# Shaping a minibinder to the surface of thymidylate synthase

A binder for this site on thymidylate synthase faces a mixed chemical problem. The surface is built largely from helices and loops, with charged and polar side chains scattered among small nonpolar patches. Covering it displaces water, so the binder must repay that cost with close packing, hydrogen bonds and salt bridges.

Target sequence: MATLEQPYLDLLNKIMIEGHDKEDRTGTGTRSIFGAQMRFNLSEGFPILTTKRVPFGLIKSELLWFLRGDTNIRFLLEHNNHIWDEWAFKNWVESDEYHGPDMTNFGLRSQEDAKFKQVYQEEMKKFDERILADRDFAVKFGNLGDVYGAQWRHWQKREGGFIDQIQNVIDQIKKTPYSRRLIVSAWNPEDVPNSALPPCHVLFQFYVNDGRLSVQLYQRSGDMFLGVPFNIASYSLLVNLIAQETGLKPGEFIHTLGDAHIYRNHFDQVKELLTRKPYDSPKLWLNPDKKKIEDFEMSDIKLVDYKHHGTIKAPVAV

Starting binder, 64 residues: MEIREFVEIMVDQPGLLYYFLFYVKRLGFSRSDVNKEVDELKEIEKGDKEIVKVLNEIKELLKQ

The structures and binding outcomes here are computer predictions, not measurements. Each round mutates the binder and compares the variant with the reference, the best design up to that point. Mutations come in pairs, so an outcome belongs to the pair, and any explanation is an inference.

## Helix 1 and the target's Asn80

Round 1 makes F6Y and M10I, and the modelled interaction gets much weaker. Both positions lie in binder helix 1 and only graze target Asn80. Tyr6 now packs against that residue, Ile10 remains at its fringe, and binder Met1 moves from target Gly57 to His79. These small changes hardly explain so large a loss, although β-branched isoleucine generally suits a helix less well than methionine. The starting design remains the reference.

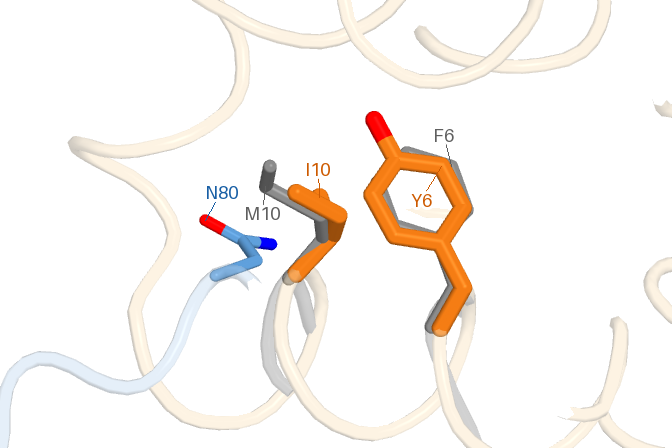
F6Y and M10I beside target Asn80, with old side chains in gray, new ones in orange and target residues in blue. In every panel, a dashed line is a polar contact in that particular model; the text goes by what most predictions agree on, which may be fewer bonds.

## The target's C-terminal loop and the region around His82

In round 2, I44Q and D48S bring a large predicted loss and are dropped. In the reference, Ile44 of binder helix 3 rests on target His308, while Asp48, in the following loop, just reaches target Lys313. The variant cannot be placed reliably on the target, so its contacts are unknown. Giving up a nonpolar contact and a negative charge near a lysine could both contribute.

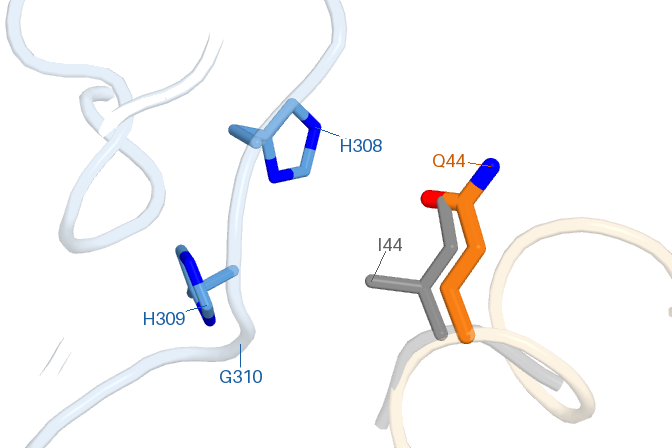
I44Q, with the variant laid onto the earlier design's pose, near target His308, His309 and Gly310.

Round 3 combines L16Y with E50Y, a pair predicted to strengthen binding. Binder loop residue 16 packs on target His82 both before and after, but tyrosine offers the imidazole a flat aromatic partner. In binder helix 4, Glu50 gives up its salt bridge to target Lys313, and Tyr50 lies against both Thr311 and that lysine.

The pose also shifts. Binder Ile9 and Asp12 gain packing on target Gly57 and Pro55, while binder Met1 leaves target Gly57 and Met298 for His79. The gain may therefore reflect a better overall seating as much as either ring. Both mutations enter the reference.

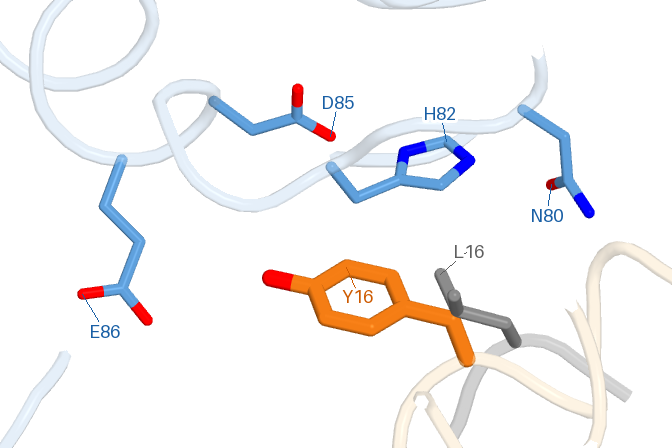
L16Y among target Asn80, His82, Asp85 and Glu86.

E45D and D48F, in round 4, rank far worse. In the shifted reference, Glu45 of binder helix 3 forms a salt bridge with target Arg53 and a hydrogen bond with His308. Binder Asp48 now nestles against target Gly310 and Thr311, hydrogen bonding to the threonine's backbone and side chain. Aspartate at 45 keeps the charge but has less reach, and phenylalanine at 48 cannot make aspartate's hydrogen bonds. No dependable pose emerges, and the pair is discarded.

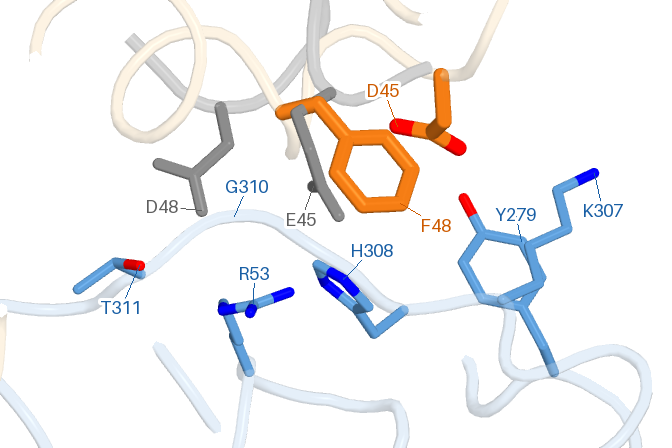
D48F and E45D, with the variant laid onto the earlier design's pose, near target Arg53, His308, Gly310 and Thr311.

Round 5 tests R26K and Y50E, and predicted binding is essentially unchanged. Arg26 in binder helix 2 packs on target Leu132 but sits close to the like charge of target Arg74; Lys26 lies against target Glu78 instead. Binder Glu50 recovers its salt bridge to target Lys313 at the expense of the ring's packing. Either each exchange is roughly even or their effects cancel, and the reference keeps Arg26 and Tyr50.

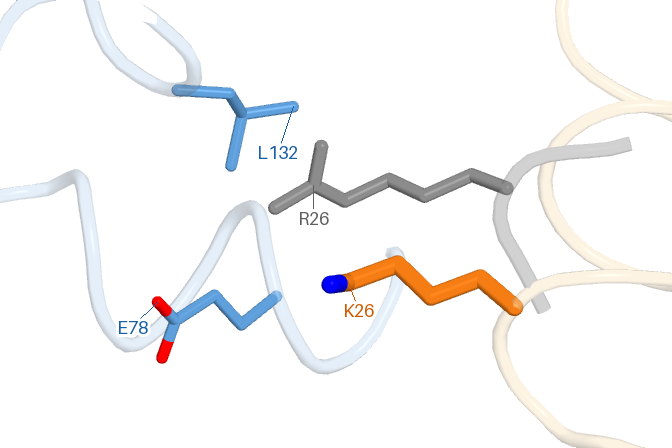
R26K with target Glu78 and Leu132.

With D48E and I51L in round 6, the modelled interaction gets weaker. Binder Glu48 carries the same charge as aspartate, yet it loses the hydrogen bonds to target Thr311 and only brushes that residue and Lys313. In binder helix 4, Ile51 packs on target Arg53, whereas Leu51 turns to Thr311. One extra methylene may be enough to spoil a close fit to a loop, though the leucine could share the blame. Neither mutation is kept.

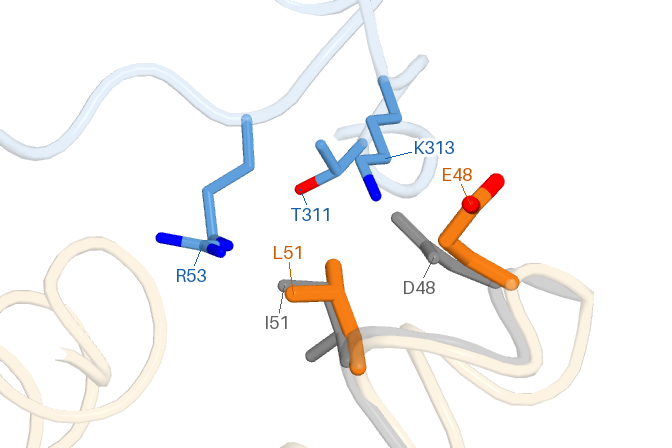
D48E and I51L, with the old binder laid onto the new pose, near target Arg53, Thr311 and Lys313.

Round 7 introduces Q13M and E45S, which together are expected to hurt binding. Gln13, in the loop after binder helix 1, packs on target Leu58 and His82 and hydrogen bonds to the backbone of Asn80 and His82. Methionine keeps that packing and extends it to target Asn81 and Ile83, but the hydrogen bonds disappear. Binder Ser45, short and uncharged, loses hold of target Arg53 and His308. The extra packing apparently cannot make up for the polar contacts lost, and the reference stands.

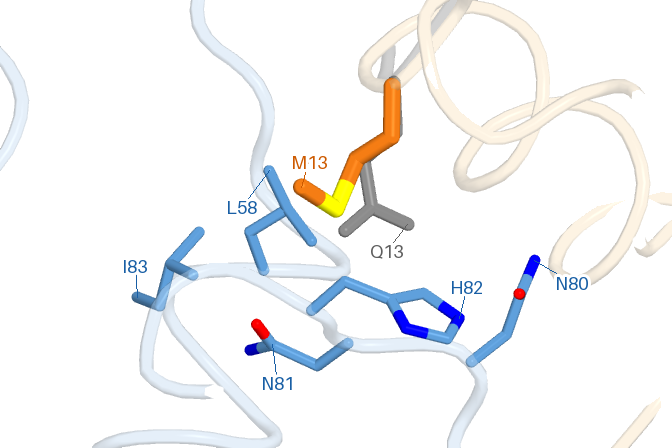
Q13M with target Leu58, Asn80, Asn81, His82 and Ile83.

## The aromatic face of helix 2

In round 8, Y23T and Y50M rank about level with the reference. Tyr23 of binder helix 2 packs on target Asn80 and His82 and hydrogen bonds to His82 and the backbone of Leu77. Thr23 scarcely reaches Asn80, but binder Arg26 takes over the bond to Leu77 and is no longer close to target Arg74, which may compensate. Binder Met50 covers target Thr311 and Lys313 as tyrosine does. The pair is not adopted, but it shows that a well-connected residue can be replaceable.

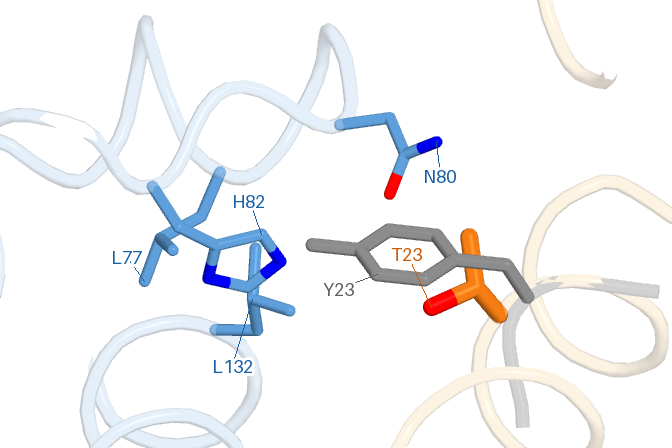
Y23T with target Leu77, Asn80, His82 and Leu132.

Round 9 pairs V7I with Y18F and yields a predicted gain. Position 7 in binder helix 1 has no lasting contact with the target as either residue. Position 18 in helix 2 packs on target Gln121 and Lys125 with or without its hydroxyl, so the contacts do not explain the result. Phenylalanine may be cheaper to bury, or isoleucine may improve the binder's own packing. Both are carried forward.

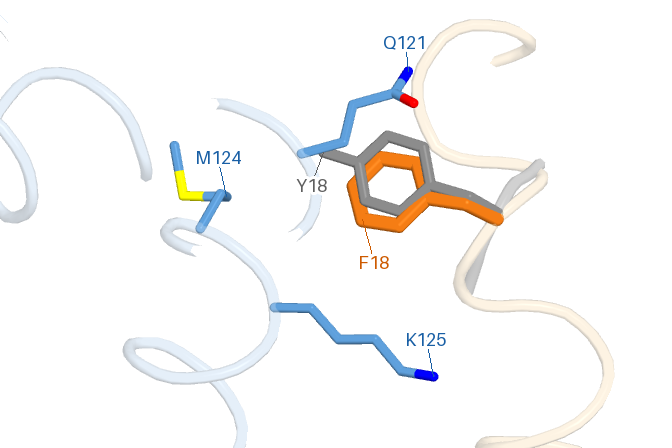
Y18F against target Gln121, Met124 and Lys125.

Round 10, with E5Y and Y23N, produces a large predicted loss. Glu5 in binder helix 1 forms a salt bridge with target Lys60 and packs on Met298. Tyr5 keeps that packing and adds target Ser299, but cannot pair with the charge. Binder Asn23 exchanges the tyrosine's broad contacts for a hydrogen bond to target Asn80. Since losing Tyr23 is tolerated in round 8, suspicion falls on the missing salt bridge, although asparagine, a poor helix former, may carry its own cost. The reference is unchanged.

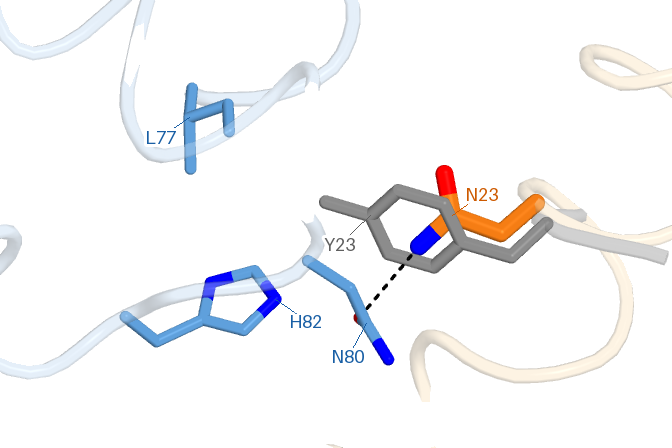
Y23N with target Leu77, Asn80 and His82.

M10S and Y19L, in round 11, are expected to help binding. Binder Met10 merely packs on target Asn80, whereas Ser10 hydrogen bonds to it, and the backbone of binder Phe6 gains a bond there too. In helix 2, Leu19 keeps the packing on target Lys125 and Asp128 but gives up the tyrosine's hydrogen bonds to them and its contact with His82. Neighbouring binder Phe18 now also reaches target Met124. Smaller side chains may let both helices settle more comfortably. This variant becomes the reference.

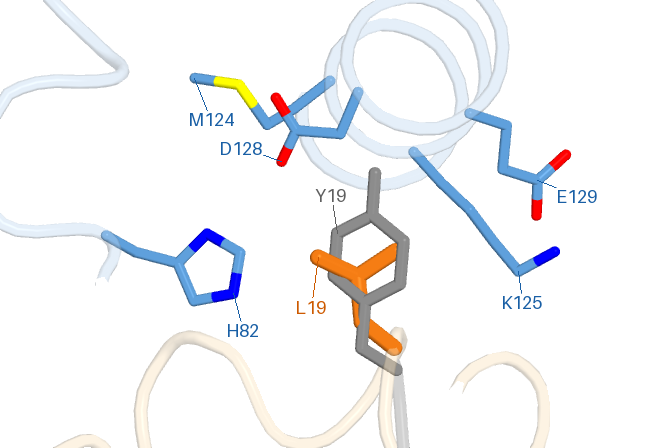
Y19L with target His82, Met124, Lys125, Asp128 and Glu129.

## Helix 1, its flanking loops and helix 4

In round 12, F6I and Q13R make the modelled interaction much weaker. Binder Ile6 loses the phenylalanine's packing and backbone hydrogen bond at target Asn80, and Ser10 lets go of that residue as well. Binder Arg13 only skims target His82 and Ile83, without glutamine's bonds to the backbone. Arginine is a good hydrogen bond donor, but it is probably too long for this niche. With the hold on the Asn80 loop loosened from both positions, the pair is set aside.

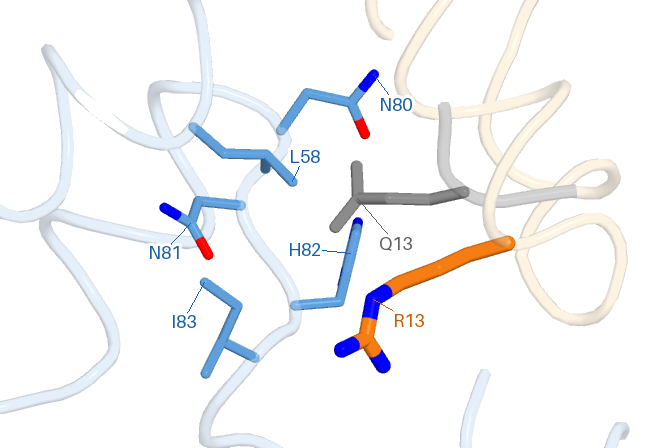
Q13R near target Leu58, Asn80, Asn81, His82 and Ile83.

Round 13 makes E5D and I51P, and the variant ranks worse. Binder Asp5 preserves the salt bridge to target Lys60 but no longer packs on Met298. Binder Pro51 largely withdraws from target Arg53 and, lacking a backbone NH, may disturb helix 4. Elsewhere, binder Phe6 and Tyr23 lose hydrogen bonds to target Asn80 and His82, respectively. Keeping the charge pair is not enough here, and Glu5 and Ile51 stay.

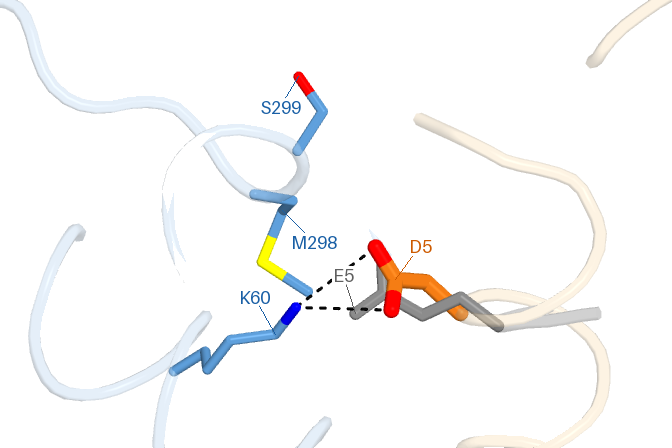
E5D with target Lys60, Met298 and Ser299.

Q13N and E37K, in round 14, are predicted to weaken binding. Binder Asn13 has glutamine's amide on a shorter stalk; it loses the backbone hydrogen bonds and only grazes target His82 and Ile83. Position 37 in binder helix 3 stays clear of the target in both forms. Lost reach at 13 is the simpler explanation, though the charge reversal could act indirectly. The reference again stands.

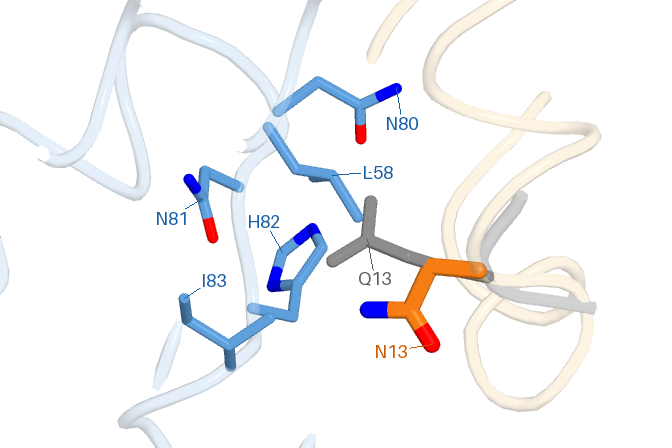
Q13N near target Leu58, Asn80, Asn81, His82 and Ile83.

Round 15 combines M1H with Y50S and gives a predicted loss. At the binder's N-terminus, Met1 packs on target His79, while His1 finds no stable partner. Binder Ser50 makes only glancing contact with target Thr311 and Lys313. Glutamate and methionine both appear here in neutral pairs, so serine may simply be too short, though the loss of Met1 could also matter. Neither mutation is retained.

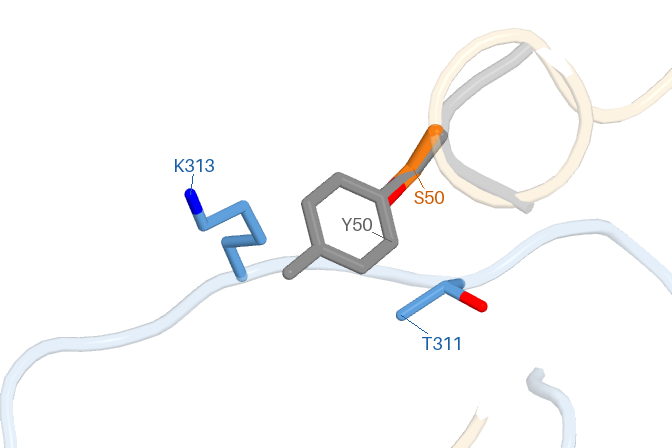
Y50S beside target Thr311 and Lys313.

## The interface as a whole

The best design is the reference from round 11, carrying V7I, M10S, L16Y, Y18F, Y19L and E50Y. It ranks far better than the start, and its interface is predicted with confidence.

Final sequence: MEIREFIEISVDQPGYLFLFLFYVKRLGFSRSDVNKEVDELKEIEKGDKYIVKVLNEIKELLKQ

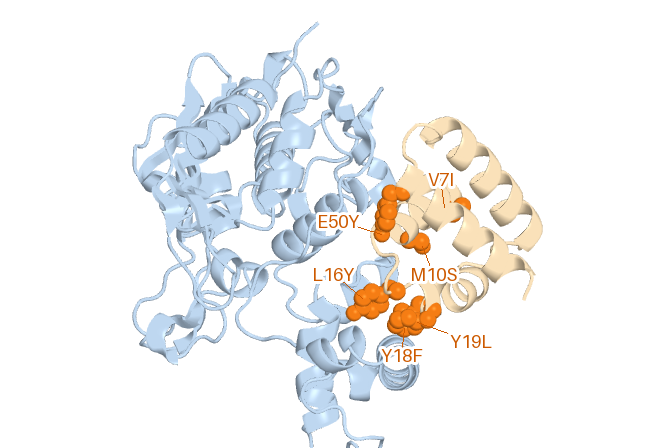
The final complex, with the target in pale blue, the binder in pale orange and the side chains that differ from the start as orange spheres.

The predictions favor polar side chains of the right length against this target's loops. Binder Gln13 reaches the backbone of target Asn80 and His82, supported at Asn80 by binder Phe6 and Ser10. Binder Asp48 fits target Thr311, and binder Glu45 and Glu5 pair with target Arg53 and Lys60. Every pair that alters position 5, 6, 13, 45 or 48 ranks worse, even when the replacement keeps the charge or the amide.

Around these contacts, the predictions favor packing: binder Tyr16 on target His82, nonpolar Phe18 and Leu19 along the target helix bearing Lys125, and Ile51 on target Arg53. Binder position 50 seems to need enough length to reach target Lys313, with some freedom in chemistry, and positions 23 and 26 show some tolerance. The changes to avoid, by these predictions, are removing the acidic groups, lengthening or shortening a well-placed hydrogen bonding side chain, and trading bonds to the target's backbone for bulk.